The target is a sigma-70 family RNA polymerase sigma factor from Oscillospiraceae, or possibly one domain of it: MGKSFLKLYDKYFDDVYRYIYFKTGNKWEADDLVSETFRKAYEKYKYLRGEPKPWIMAIARNTVIDFYRSKKNFAPMSDNEIDDLAYNYPIEEIFEKEEELTYLKQSLKSLNKEELEIINLRYFSDMKYNEIGKLLGKSENAIKTKAMRIHRKLGQVIQKLMEE

The starting design is an 87-residue minibinder: MSFEELVEEAMDLLEENGIDPRFLKALVKSGGDDPSRAFRFLVFLLNIFGIPFPPPDDDFMDDERDLFEFMRREDDRDRRRRRRRRR

Predicted starting complex, target first:
């Protein structure tokens, strides 16, 4: 294993793990999918031509999509259809035993899967808005506009819950 | 200033603005041993509640500052649109 791949692994392991764990809420599935992500990354590393973070995160996202596609036995379906059918963001499992985060959990449940994906990539995987745009096939401004709407929605829900 | 100090200042500012300190402590804990990630979650709240905070020099914070300014411009535009379109 070359020094360059080890640096990539060390730098992005936590970002990949947080992304996958936020989607699965299950440590066993997350461990398996993280391992598969880095195995695929190692095999494909010689073909890396661009920035390594969006590249590894695309492998992680596709690994999760392929996992749920095979588990649900759905083919041929678009990646968006798989996101809608194959799994939910299991907010209660992700934040189990964090009673103090009730407001955050309730607010996150108000978001759809696309909105949760943006939050996951931005705050759990530490991606910049232009990188998220490249990964999701949208412009940076489209992602920022969606992020603005997500912040407003979350702020309204959290503020109402705290005023009780 | 270190990220540990920035976390403390952000938490103090959020508490001064009425945010429950138990919620803030739990949010910081969700960042694990990485105070820069904990601070990023607190900036998320600062943006949600429109509380200005002096940014550190950081690529992540540049995007959050830009988002905060974008949200402020969109609020001003929406206010002007509502005034022009009210019937």
């Amino acid at each position: 294993m070359g020094k360059s791949f080890l640096k990539l692994y060390d730098k992005y392991f936590d970002d990949v793990y947080r992304y996958i764990y936020f989607k699965t809420g299950n440590k066993w599935e997350a461990d398996d999918l993280v391992s598969e992500t880095f195995r695929k990354a190692y095999e494909k590393y010689k073909y890396l031509r661009g920035e390594p973070k969006p590249w590894i995160m695309a492998i992680a996202r596709n690994t999760v999509i392929d996992f749920y596609r095979s588990k649900k036995n759905f083919a041929p379906m678009s990646d968006n259809e798989i996101d809608d059918l194959a799994y939910n963001y299991p907010i209660e499992e992700i934040f189990e035993k964090e009673e103090e985060l009730t407001y955050l959990k309730q607010s996150l449940k108000s978001l759809n899967k696309e909105e949760l994906e943006i939050i996951n990539l931005r705050y759990f995987s530490d991606m910049k808005y232009n990188e998220i745009g490249k990964l999701l096939g949208k412009s940076e401004n489209a992602i920022k506009t969606k992020a603005m709407r997500i912040h407003r929605k979350l702020g309204q829900v959290i503020q109402k819950l705290m005023e009780e | 200033m270190s990220f540990e100090e920035l976390v403390e200042e952000a938490m103090d500012l959020l508490e001064e603005n009425g945010i429950d300190p138990r919620f803030l402590k739990a949010l910081v804990k969700s960042g694990g041993d990485d105070p820069s990630r904990a601070f990023r979650f607190l900036v998320f709240l600062l943006n949600i509640f429109g509380i200005p905070f002096p940014p550190p020099d950081d690529d992540f914070m540049d995007d959050e500052r830009d988002l905060f300014e974008f949200m402020r411009r969109e609020d001003d535009r929406d206010r002007r649109r509502r005034r022009r379109r009210r019937r």

The site is largely helical. Target Leu101, Leu104, Tyr123, Phe124, Met148 and Leu154 offer nonpolar surface, while target Arg122, Asp126, Lys128 and Arg152 offer charged partners. The binder engages them mainly through helices 2, 3 and 4.

All structures and binding outcomes here are predictions, with no measurements behind them. Each variant mutates the incumbent, the best binder so far, and is compared with it.

## Variant 1

Ile48Trp with Asp59Ala is predicted to weaken binding. Binder Ile48 rests against target His151, Leu154 and Gly155, and binder Asp59 pairs with target Lys128. Tryptophan may crowd the helix, and alanine cannot form the salt bridge, but the variant has no reliable placement to show either effect.

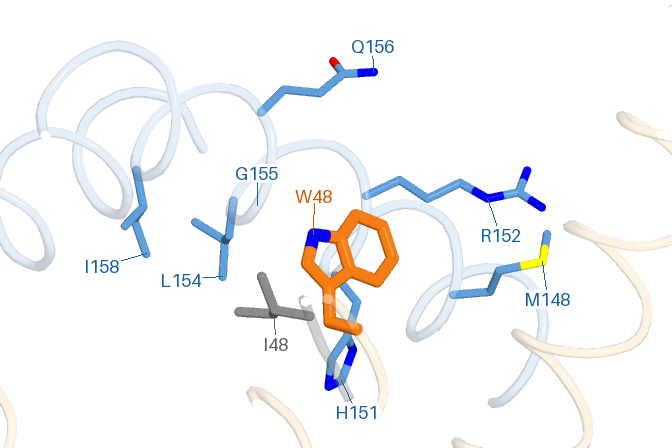
Ile48Trp is overlaid on the earlier pose, with the old side chain gray, the new one orange, and target residues including His151, Leu154 and Gly155 blue. Each close-up shows one of several predicted models, with close polar atoms joined by dashes; the description keeps to bonds found in a majority of the models.

## Variant 2

Phe23Gln with Ser30Gly gives a predicted loss, and the binding geometry becomes uncertain. Polar glutamine probably suits target Leu101 and Leu104 less well than the ring it replaces. Binder Ser30 has no lasting contact, but glycine could destabilize helix 2.

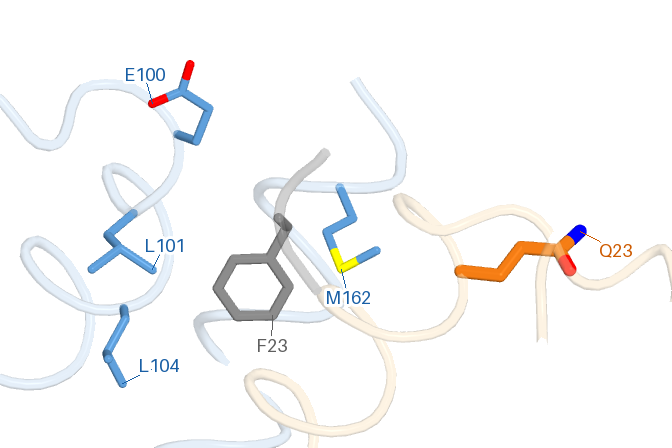
Phe23Gln is overlaid on the earlier pose beside target Leu101 and Leu104.

## Variant 3

Together, Ala26Leu, Phe44Val, Asp59Arg and Phe60Trp are expected to hurt. No dependable complex emerges. Valine may fall short of target Tyr123, His151 and Leu154, which binder Phe44 reaches, and arginine may repel target Lys128. The other mutations add bulk at existing contacts, so the cause is unresolved.

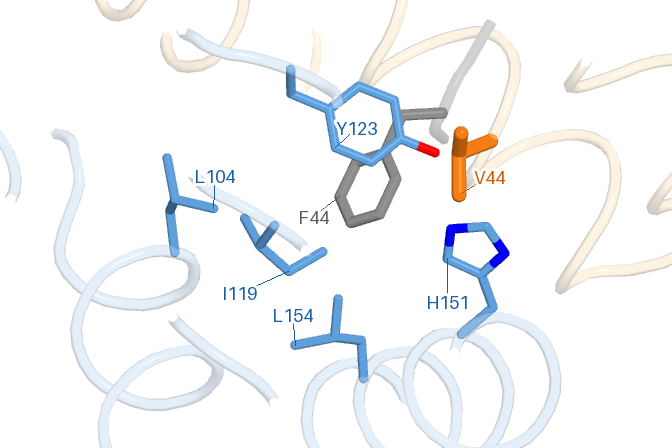
Phe44Val is shown with target Tyr123, His151 and Leu154.

## Variant 4

With Phe41Asn, Phe44Tyr, Phe49Met and Glu74Tyr, the modelled interaction gets weaker and the placement unclear. Binder Phe41 and Phe44 both lie against target Tyr123. Adding polar groups there may be costly, though no mutation is isolated.

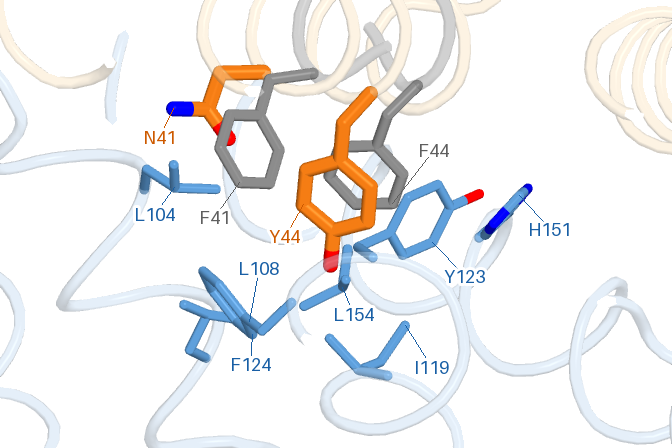
Phe44Tyr and Phe41Asn appear near target Tyr123, Phe124 and His151.

## Variant 5

The variant carrying Arg22Tyr, Phe23Val, Arg40Asp and Glu64Tyr is expected to be a weaker binder. It cannot be positioned reliably. Plausible costs include losing the salt bridges from binder Arg40 to target Asp126 and from binder Glu64 to target Arg122, and shrinking a nonpolar contact on helix 2.

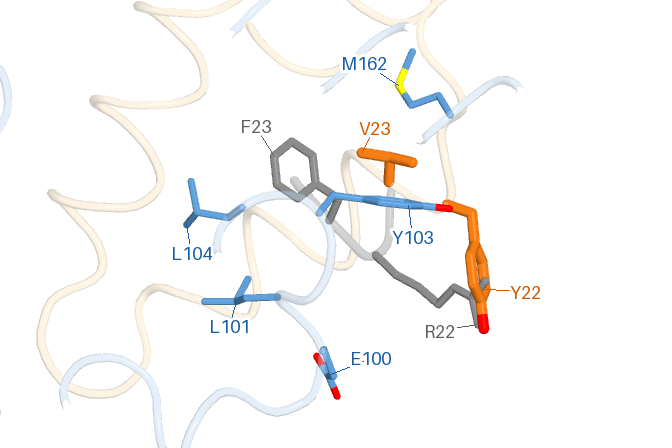
Phe23Val and Arg22Tyr are shown with target Glu100, Leu101 and Leu104.

## Variant 6

Arg22Gln with Phe41Asn is predicted to weaken binding, leaving the complex poorly defined. Binder Arg22 only grazes target Glu100, whereas binder Phe41 sits against target Tyr123 and Phe124. Loss of that aromatic packing is the likelier cause.

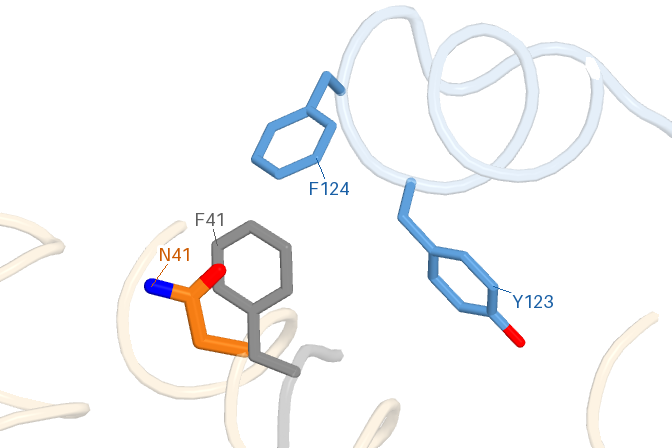
Phe41Asn appears beside target Tyr123 and Phe124.

## Variant 7

Glu64Thr with Met71Val leaves predicted binding about the same and is not kept. Threonine gives up polar bonds to target Arg122, Tyr123 and Tyr129, and valine loses target Met148 and His151. The binder shifts, and a new hydrogen bond from its Asn47 to target Tyr123 may partly compensate.

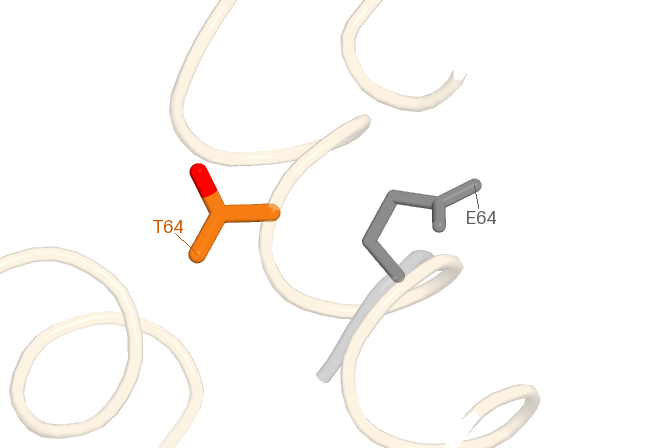
Glu64Thr is shown with the old binder overlaid on the new pose and no target residue near enough to draw.

## Variant 8

Asn47Ser with Glu64Ile brings a predicted loss, with no trustworthy binding geometry. Isoleucine cannot pair with target Arg122. Since variant 7 tolerates losing that bridge, the nonpolar replacement or the simultaneous removal of binder Asn47 may matter here.

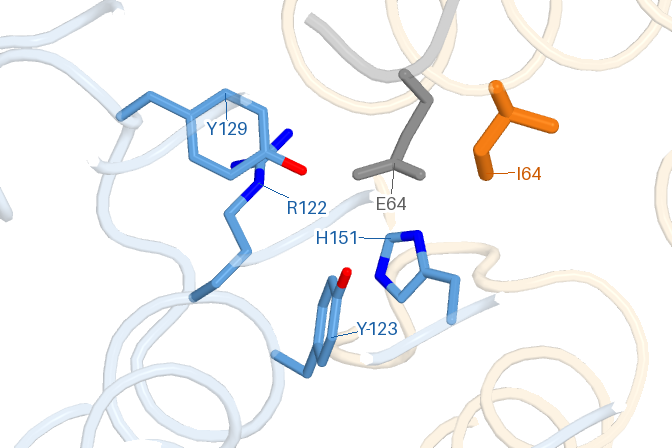
Glu64Ile is shown with target Arg122, Tyr123 and Tyr129.

## Variant 9

Leu27Phe alone is expected to hurt. The leucine only brushes target Leu101 and Leu104, yet the variant loses its well-defined placement. A larger, rigid ring may disturb the interface or the binder's own packing.

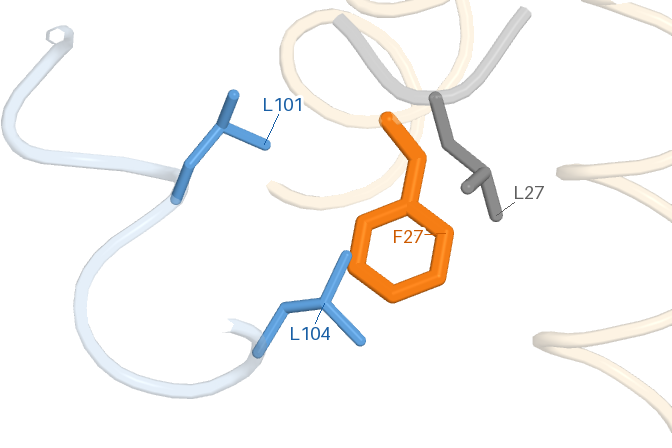
Leu27Phe appears beside target Leu101 and Leu104.

## Variant 10

Ile48Tyr makes the modelled interaction weaker and its geometry uncertain. Isoleucine fits against the target helix at His151, Leu154 and Gly155. This result, consistent with the tryptophan in variant 1, suggests too little room for a large aromatic group.

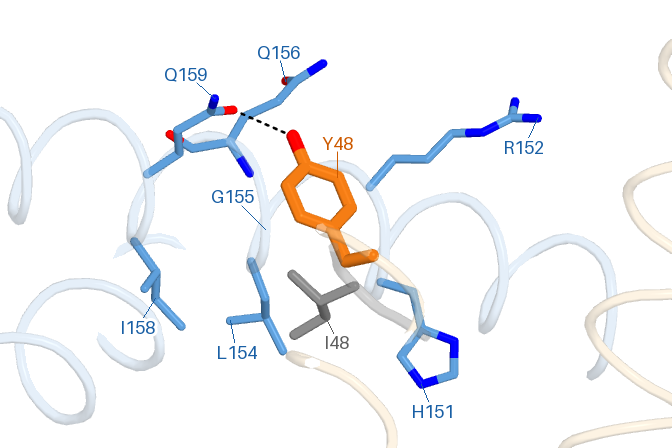
Ile48Tyr is shown against target His151, Leu154 and Gly155.

## Variant 11

Arg40Lys produces essentially no predicted change, so the starting design remains the incumbent. Lysine preserves the salt bridge to target Asp126, suggesting that either positive side chain serves.

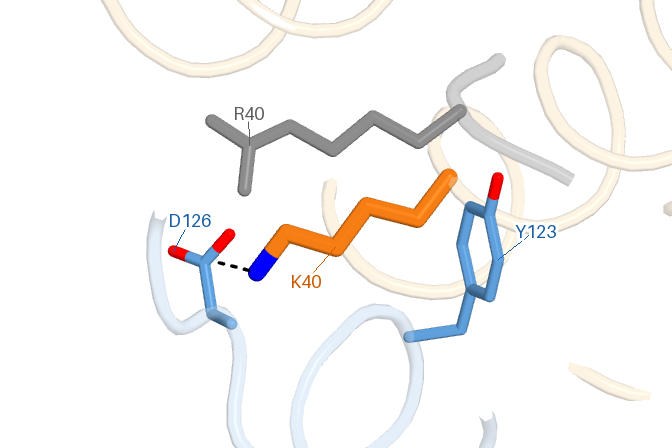
Arg40Lys appears with target Tyr123 and Asp126.

## Variant 12

Phe49Leu is predicted to strengthen binding and is carried forward. The phenylalanine only skims target Ile158, Gln159 and Met162, and leucine makes no persistent contact. The benefit may be indirect: binder Ile48 now reaches target Ile158, and binder Arg22 and Phe23 meet target Glu100.

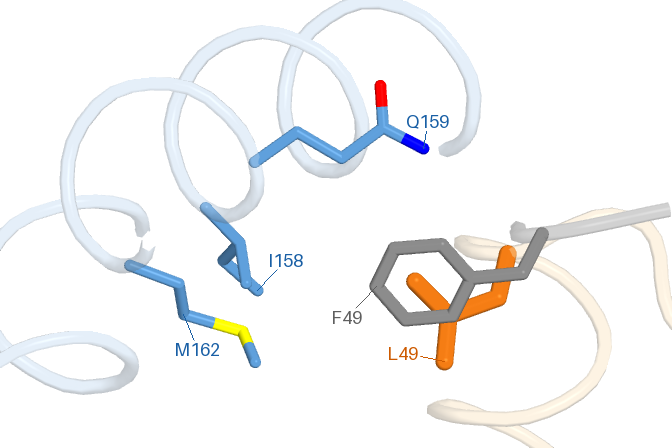
Phe49Leu is shown near target Ile158, Gln159 and Met162.

## Variant 13

Ser30Gln with Asp63Glu gives a predicted loss. In the incumbent, binder Ser30 meets target Phe95 and Glu96, and binder Asp63 meets target Lys128 and Tyr129. The longer side chains keep these partners and add target Leu101 and Arg122, respectively. Elsewhere, binder Arg22 and Phe23 lose target Glu100, but these mixed changes do not clearly explain the result.

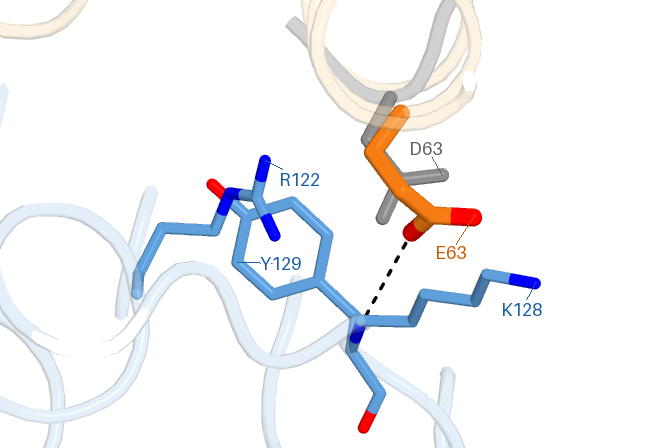
Asp63Glu is shown with target Arg122, Lys128 and Tyr129.

## Variant 14

Combining Ser30Gln, Ser36Lys, Phe44Met and Asp63Glu gives a large predicted gain, and all four enter the incumbent. Binder Gln30 and Glu63 again reach target Leu101 and Arg122, respectively. Binder Lys36 has no lasting contact, and Met44 keeps only target Tyr123 from phenylalanine's broader patch.

Comparison with variant 13 points to Ser36Lys, Phe44Met or both, at least in this background. Flexible methionine may let helix 3 settle differently, as binder Arg37 gains a hydrogen bond to the target Tyr123 backbone. The contacts alone do not explain the size of the gain.

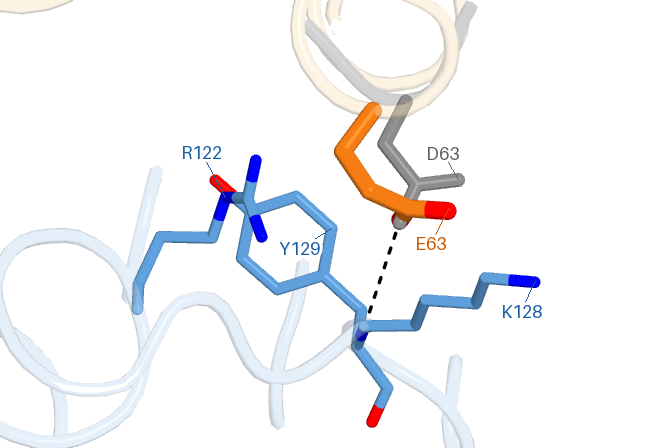
Asp63Glu appears beside target Arg122, Lys128 and Tyr129.

## Variant 15

Arg37Leu with Asp75Met is expected to hurt. Leucine removes a like-charge approach to target Arg18 but loses the hydrogen bond to the target Tyr123 backbone, and methionine forfeits the salt bridge to target Arg152. These losses apparently outweigh new polar contacts elsewhere.

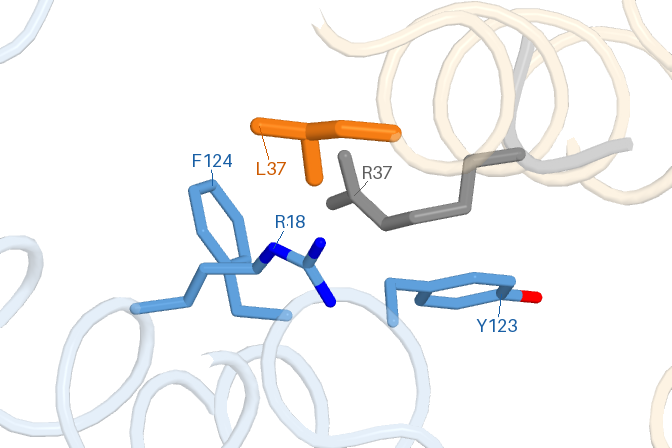
Arg37Leu is shown with target Arg18, Tyr123 and Phe124.

## Variant 16

With Leu67Val alone, the modelled interaction gets far weaker. Leucine on helix 4 leans on target Tyr129, while valine holds no steady contact. Its shorter reach and lower helix propensity are both plausible causes.

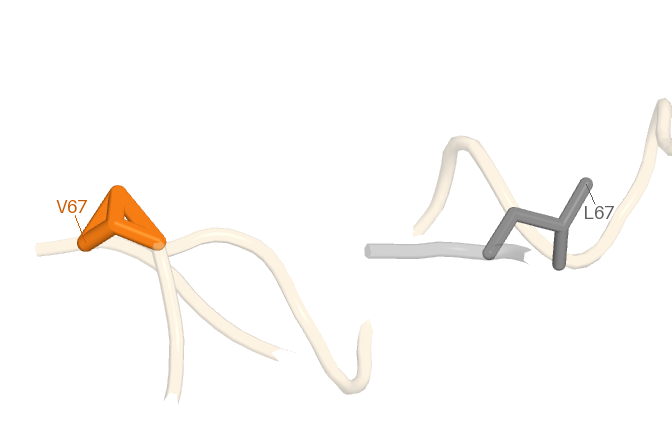
Leu67Val is shown with the old binder overlaid on the new pose and no target residue within drawing range.

## Variant 17

Lys29Arg with Asp66Glu is predicted to strengthen binding, and both are kept. Arginine turns a marginal contact with target Glu98 into a salt bridge. Glutamate, like the aspartate before it, pairs with target Lys144 while lying near target Glu140. The new bridge is the more visible explanation, but neither mutation is tested alone.

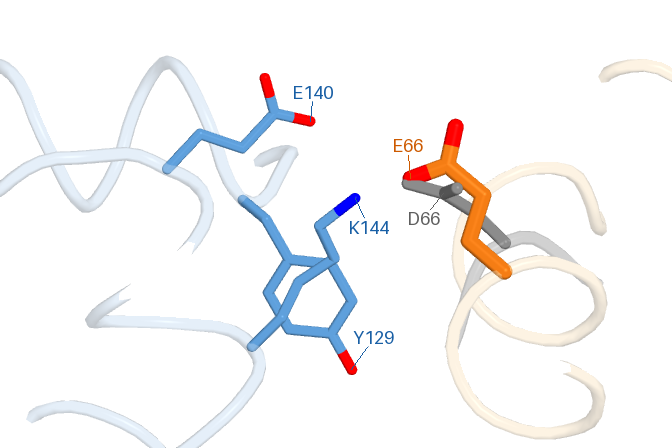
Asp66Glu appears with target Tyr129, Glu140 and Lys144.

## Variant 18

The variant with Arg40Leu, Phe41Met, Asn47Asp and Phe70Leu is expected to be a far weaker binder. No reliable complex is obtained. It removes the charge that pairs with target Asp126, the rings against target Tyr123, Phe124, Thr145 and Met148, and a neutral contact with target His151. These costs may accumulate.

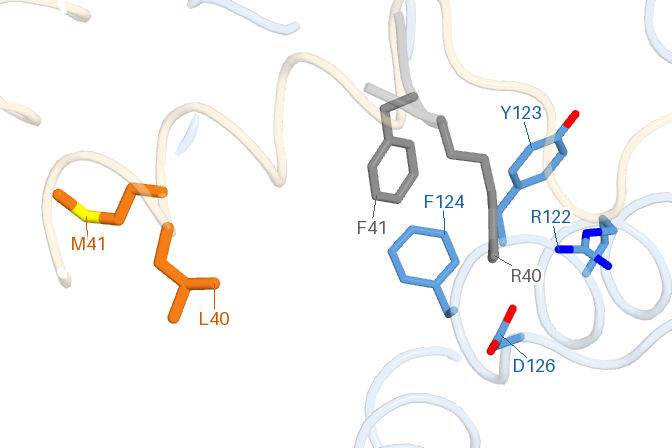
Arg40Leu and Phe41Met are overlaid on the earlier pose near target Arg122, Tyr123, Phe124 and Asp126.

## Resulting design

Variant 17 is the best overall and is predicted to bind far more strongly than the start, with a confidently modelled interface. It carries Lys29Arg, Ser30Gln, Ser36Lys, Phe44Met, Phe49Leu, Asp63Glu and Asp66Glu.

Its sequence is: MSFEELVEEAMDLLEENGIDPRFLKALVRQGGDDPKRAFRFLVMLLNILGIPFPPPDDDFMDEERELFEFMRREDDRDRRRRRRRRR

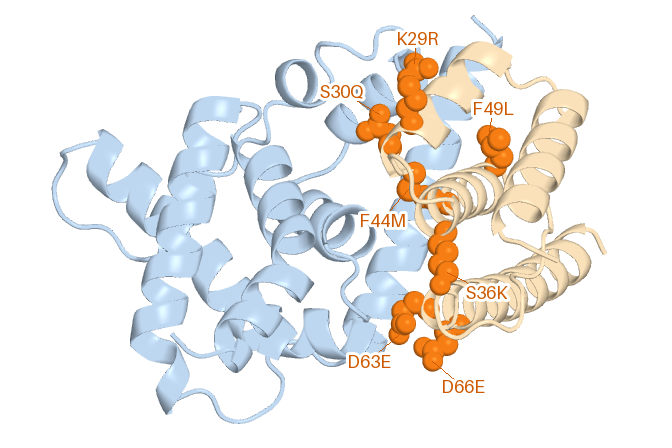
The whole complex shows the target in pale blue, the binder in pale orange and the mutated side chains as orange spheres.

## What the predictions favor

The predictions favor nonpolar contacts spread across three binder helices: Phe23 against target Leu101 and Leu104, Phe41 and Met44 against target Tyr123, Ile48 against target His151 and Leu154, and Leu67 and Phe70 around target Met148. Single mutations give the firmest evidence, supporting leucine at binder positions 27, 49 and 67 and isoleucine at 48.

Around this core, the favored design matches charges, with positive side chains at binder positions 29 and 40 for target Glu98 and Asp126, and acidic ones at 64, 66 and 75 for target Arg122, Lys144 and Arg152. Lysine also serves at binder position 40, and the bridge from 64 is dispensable in one variant.

The changes to avoid are aromatic bulk at binder positions 27 and 48 and a shorter side chain at 67. With less certainty, because they occur only in combinations, the predictions also disfavor polar replacements at 23 and 41 and nonpolar ones at 37, 40 and 75.